The target was a bacterial polymerase beta nucleotidyltransferase domain-containing protein.

Target sequence: MTPQHYPEDQLKADILSIAKKHFDLLTTKIFIFGSRATDKGDDRSDIDLGIESNPPISLDSLQKFKEELDNLNTLYTIDVVNFNQVSSEFNKVASQKKIYLN

Starting minibinder sequence: SLFEELERILKEILEKVKKGEPVNMSYYIKQLKKVLKGLREELKGAPKARREMFRALAREARYFTNDFEELSKEERIIELNEMLKMVKDLAQ

All structures and binding effects here are computed estimates that await experimental confirmation.

## Trial 1: Y63->K and N66->Y

On binder helix 3, Y63 lay against target R44 and hydrogen-bonded to its backbone, while N66 bonded to the backbone of target H5 and Y6. With both changed, the predicted strength of binding shrank. No reliable binding arrangement emerged, and either change could have been responsible.

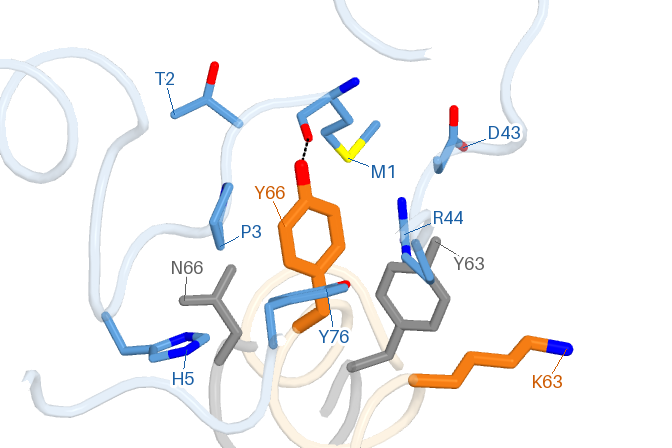
N66->Y and Y63->K near target H5, R44 and Y76, with old side chains gray, new ones orange and target residues blue. Throughout, dashed lines are the polar contacts of just the one model drawn; the discussion ignores those that don't recur across predictions.

## Trial 2: S26->N and Y63->K

Y63->K was next paired with a change to binder S26, which hydrogen-bonded from helix 2 to target N73. This variant was predicted to lose affinity relative to the starting design. Its placement was uncertain; losing the tyrosine's contact with target R44 might explain both trials, but neither isolated that change.

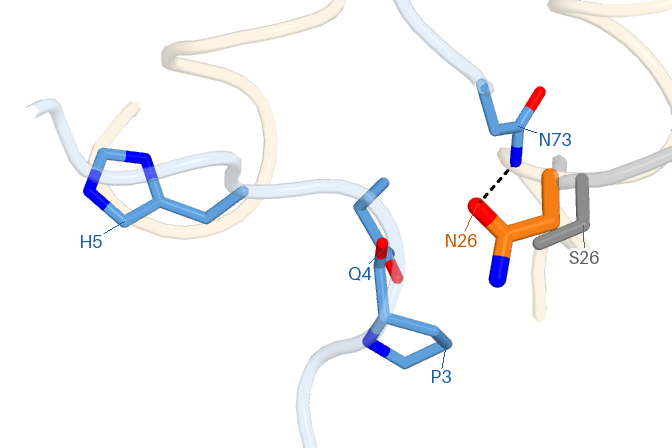
S26->N near target H5 and N73.

## Trial 3: R59->Q

Binder R59, on helix 3, had no lasting contact with the target. In a word, predicted binding with glutamine was worse. No dependable complex was obtained, and the old contacts did not explain the loss.

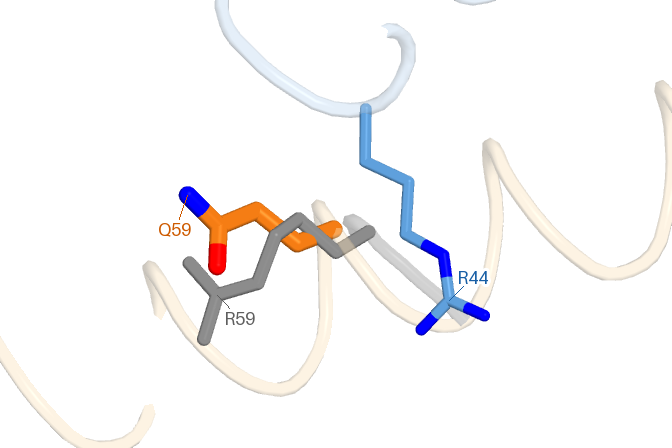
R59->Q near target R44.

## Trial 4: A61->M

Binder A61, also on helix 3, only grazed target L75. The computed verdict on A61->M was improved binding, making this the best design so far. Methionine likewise only grazed that leucine, and binder K33 stopped resting against target D70, so the contacts offered no clear reason for the gain.

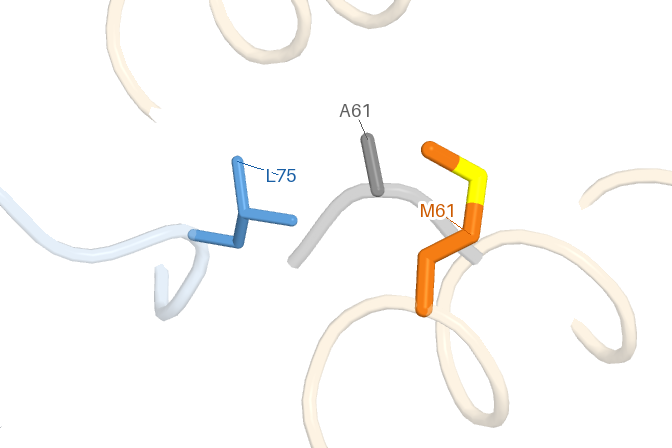
A61->M beside target L75.

## Trial 5: N66->D

Binder N66 bonded backbone to backbone with target H5 and also to the backbone of target Y6. For the N66->D variant, the predicted strength of binding shrank sharply. The binder could not be placed reliably. Aspartate resembles asparagine in shape, but its charged side chain cannot donate a hydrogen bond, which probably made it a poor partner for this stretch of backbone.

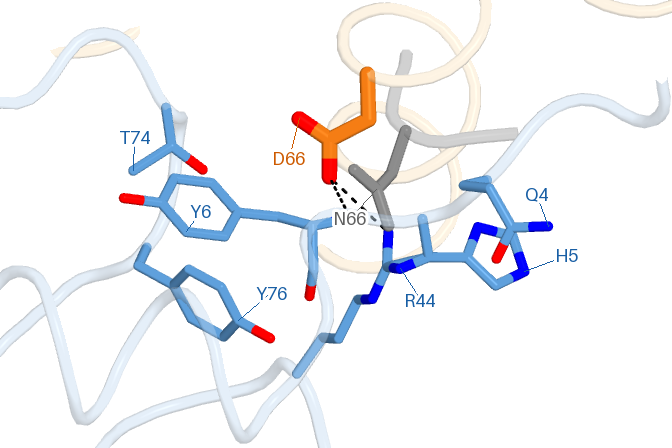
N66->D near target Q4, H5 and Y6.

## Trial 6: K33->E

From helix 2, binder K33 hydrogen-bonded to the backbone of target D70, L72 and T74 and leaned on target L75. The K33->E variant was expected to lose much of its affinity. No convincing complex formed in the prediction. Backbone carbonyl oxygens suit lysine's positive, hydrogen-donating tip and would probably repel glutamate.

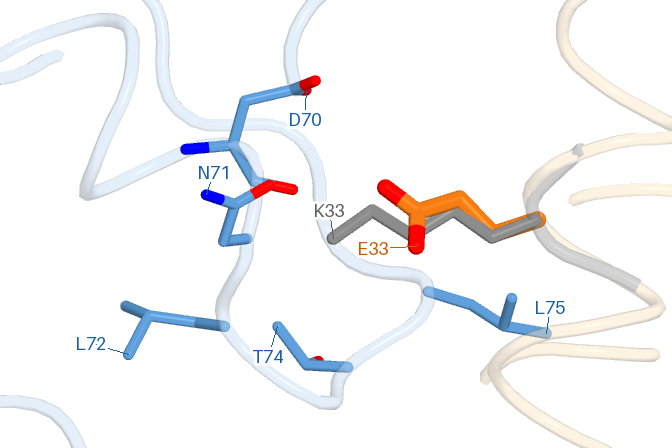
K33->E, overlaid on the earlier design's pose, near target D70, L72, T74 and L75.

## Trial 7: E70->R and K73->P

Binder E70, on helix 3, rested against target P3, whereas binder K73, on helix 4, made no stable contact. Modelled binding was, in a word, better, and both changes were kept. R70 hydrogen-bonded to the backbone of target T2 and lay against target T2 and Q4, while P73 stayed out of the interface. Arginine's reach and hydrogen-bond donors offered a plausible explanation, although the proline's share was not separated.

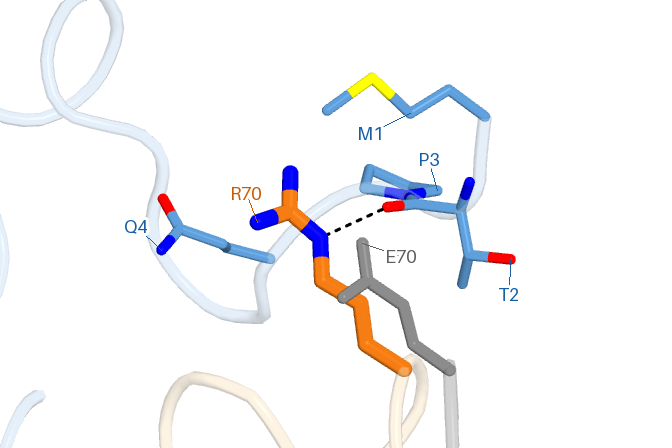
E70->R near target T2, P3 and Q4.

## Trial 8: S26->T and R62->W

Binder S26 bonded to target N73 through both backbone and side chain. On helix 3, binder R62 formed a salt bridge with target D46 and lay against target L75 and Y76. The verdict on the pair was improved predicted binding, and both were carried forward.

T26 kept only the backbone bond. W62 gave up the salt bridge but covered target R44, S45, L75 and Y76, suggesting that a broad ring suited this surface, though neither change was tested alone. Elsewhere, binder K30 gained a backbone bond to target N73, binder K33 lost its bond to target T74, and binder Y63 no longer rested on target R44.

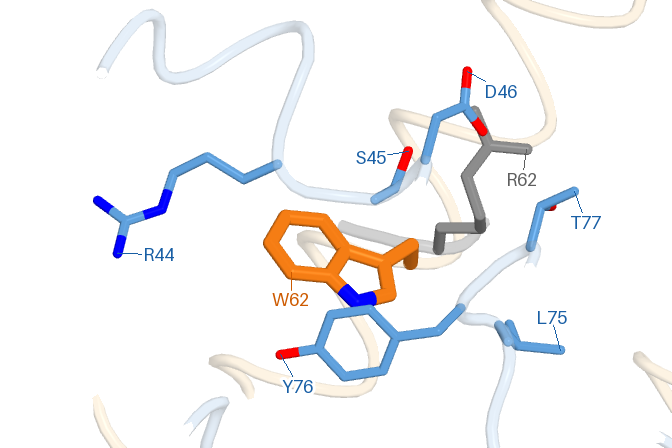
R62->W among target R44, S45, D46, L75 and Y76.

## Trial 9: E69->L and R70->P

On binder helix 3, E69 brushed target T2 and P3, while R70 engaged target T2 and Q4. The computed strength of binding fell far below that of the best design so far. The bound arrangement was unresolved. Proline removed arginine's hydrogen-bond donors and may have distorted the helix, though the leucine could also have contributed.

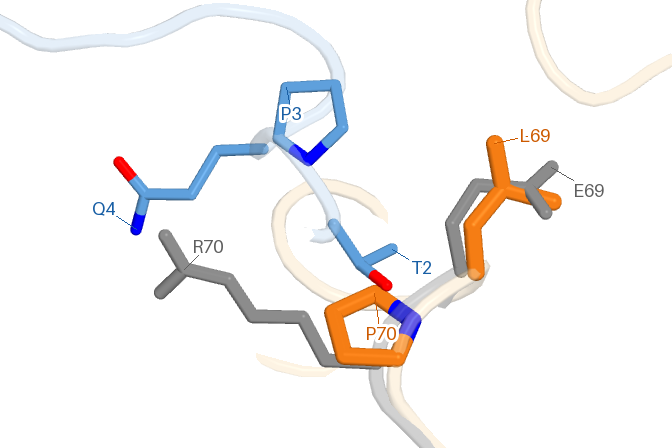
R70->P and E69->L, overlaid on the earlier design's pose, near target T2, P3 and Q4.

## Trial 10: I29->L and T65->G

Binder I29, on helix 2, nestled against target H5, N73, T74 and L75, and binder T65 met that same leucine from helix 3. The variant was predicted to suffer a large loss of affinity. It had no trustworthy position on the target. Leucine branches differently from isoleucine, and glycine removes a side chain and loosens helices, so either could have spoiled the fit around target L75.

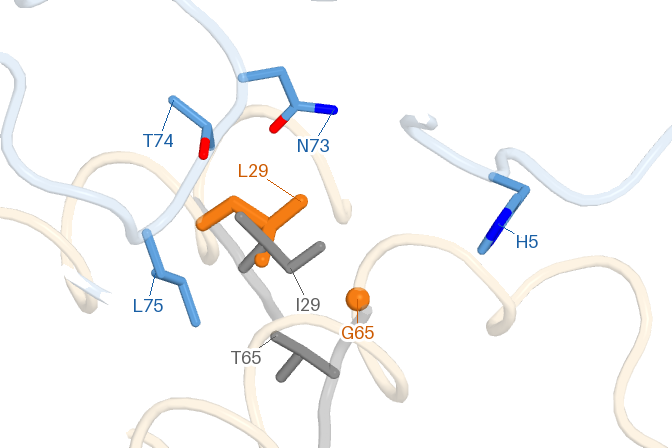
I29->L and T65->G near target H5, N73, T74 and L75.

## Trial 11: L32->M and E69->P

Binder L32, on helix 2, pressed against target L75, while binder E69 only skimmed target T2 and P3. Put briefly, predicted binding was much worse. New contacts could not be assigned with confidence. Proline may have disrupted helix 3, or the more flexible methionine may have fitted less snugly.

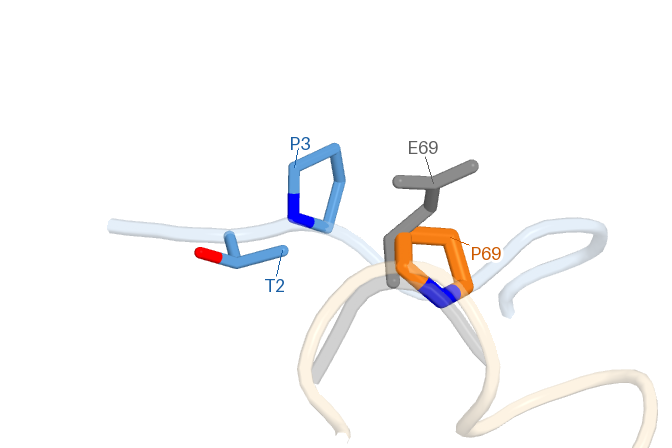
E69->P, overlaid on the earlier design's pose, near target T2 and P3.

## Trial 12: K37->R and R59->H

Binder K37, on helix 2, formed a salt bridge with target D70, and binder R59 by now bonded to the backbone of target D42. The computed verdict was greatly reduced binding. No reliable complex resulted. Histidine may have been too short to replace arginine, as glutamine may have been earlier, while K37->R preserved charge but could have altered the salt bridge's geometry.

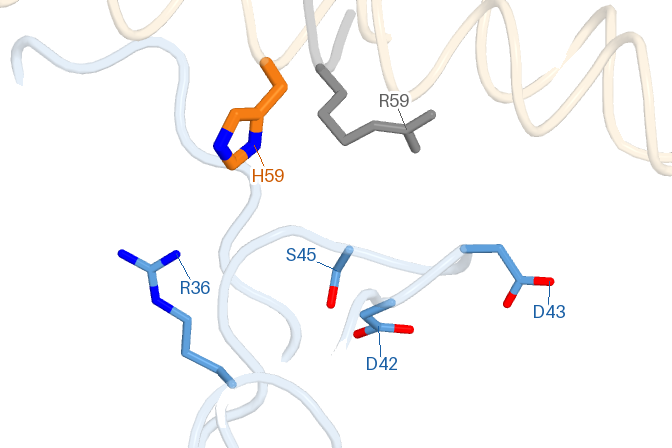
R59->H near target D42, D43 and S45.

## Trial 13: T26->L and R40->S

On binder helix 2, T26 bonded through its backbone to target N73, and R40 lightly touched target T77. For this variant, the expected strength of binding dropped steeply. Its placement was unclear. Leucine may have been too bulky where serine and threonine fitted, although losing the positive charge at binder position 40 could also have mattered.

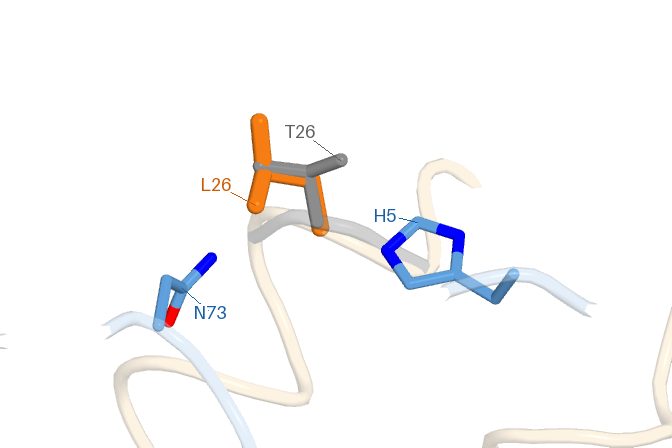
T26->L, overlaid on the earlier design's pose, near target H5 and N73.

## Trial 14: N66->D and R70->E

Binder N66 held target H5 and Y6, and binder R70 held target T2 and Q4. The variant was predicted to lose a great deal of affinity. No credible bound structure emerged. N66->D had already been damaging alone and might have accounted for the loss, leaving the cost of restoring glutamate unknown.

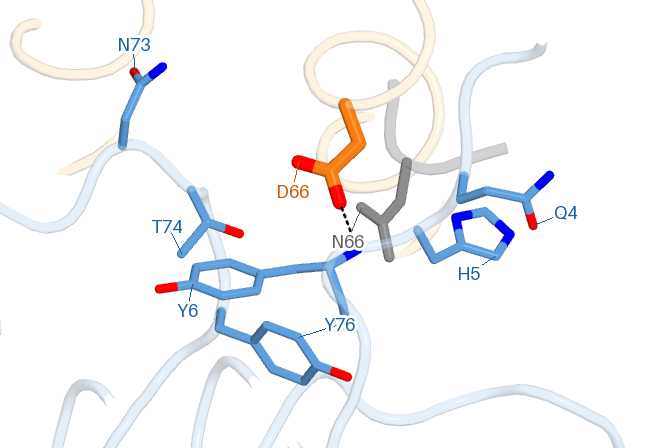
N66->D near target H5, Y6 and Y76.

## Trial 15: W62->F and D67->S

On binder helix 3, W62 covered target R44, S45, L75 and Y76, and D67 hydrogen-bonded to target Q4. In short, modelled binding was far worse.

F62 touched the same residues as tryptophan, but S67 made no lasting contact. Binder K30, L32 and R70 lost interactions with target N73, L75 and T2, respectively, while binder T26 and K33 gained ones with target N73 and T74. The smaller ring, the missing bond to target Q4, or both may have weakened the interface.

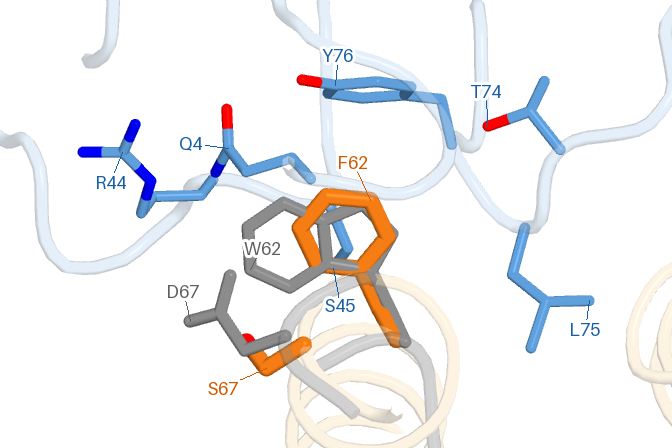
W62->F and D67->S near target Q4, R44, L75 and Y76.

## Trial 16: A58->H and Y63->K

In the best design so far, neither A58 nor Y63 of binder helix 3 made a stable target contact. The verdict on changing both was improved predicted binding, and the pair was kept.

H58 hydrogen-bonded to target T77 and the backbone of target L75, while K63 remained unengaged. Binder R40 gained a salt bridge with target D79, binder K33 regained its bond to target T74, and binder T26 settled against target N73 as binder K30 lost its bond there. Histidine's new bonds plausibly helped, though its effect was not isolated. Y63->K, part of two earlier losses, may have been tolerable because the tyrosine no longer held target R44.

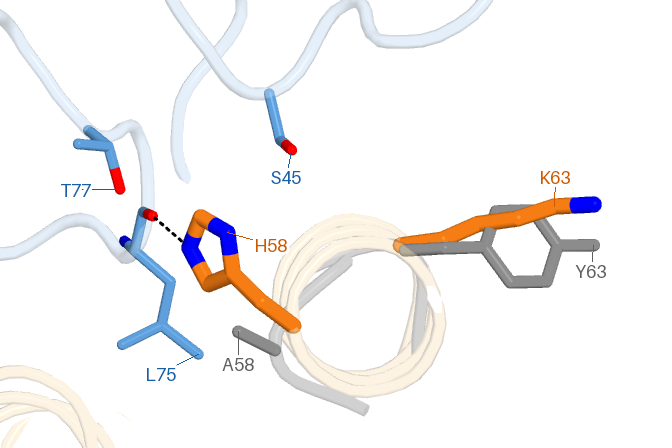
A58->H and Y63->K near target S45, L75 and T77.

## The resulting design

The best design overall carried S26->T, A58->H, A61->M, R62->W, Y63->K, E70->R and K73->P. It was predicted to bind far better than the start, with a confidently modelled interface.

Final sequence: SLFEELERILKEILEKVKKGEPVNMTYYIKQLKKVLKGLREELKGAPKARREMFRALHREMWKFTNDFERLSPEERIIELNEMLKMVKDLAQ

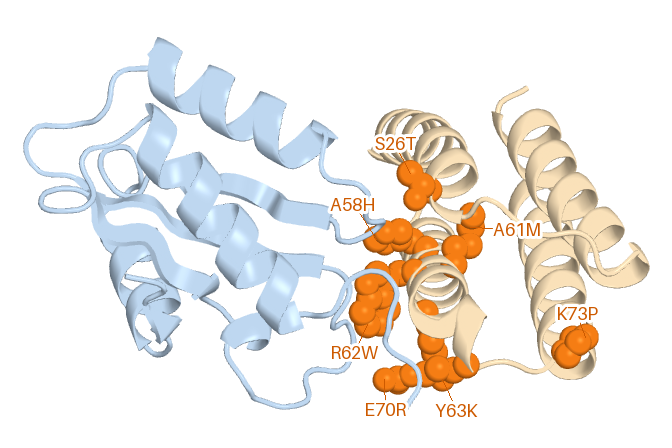
The whole final complex, with the target pale blue, the binder pale orange and side chains that differ from the start as orange spheres.

The predictions favored a binder that enclosed target L75 with I29, L32, L36, W62 and T65, combining snug aliphatic side chains with a broad aromatic ring. Around this core they favored hydrogen-bond donors facing the target's backbone, at binder K33, H58, N66 and R70. A small residue at binder position 26 suited target N73, and binder D67 supplied an acceptor for target Q4. Positive side chains at binder K37, R40 and R55 paired with target D70, D79 and D43, respectively.

The predictions most clearly disfavored acidic residues at binder positions 33 and 66, and also preferred arginine to glutamine at 59. Paired changes suggested, less certainly, avoiding proline at binder positions 69 and 70, glycine at 65, a larger side chain at 26 and a smaller ring at 62.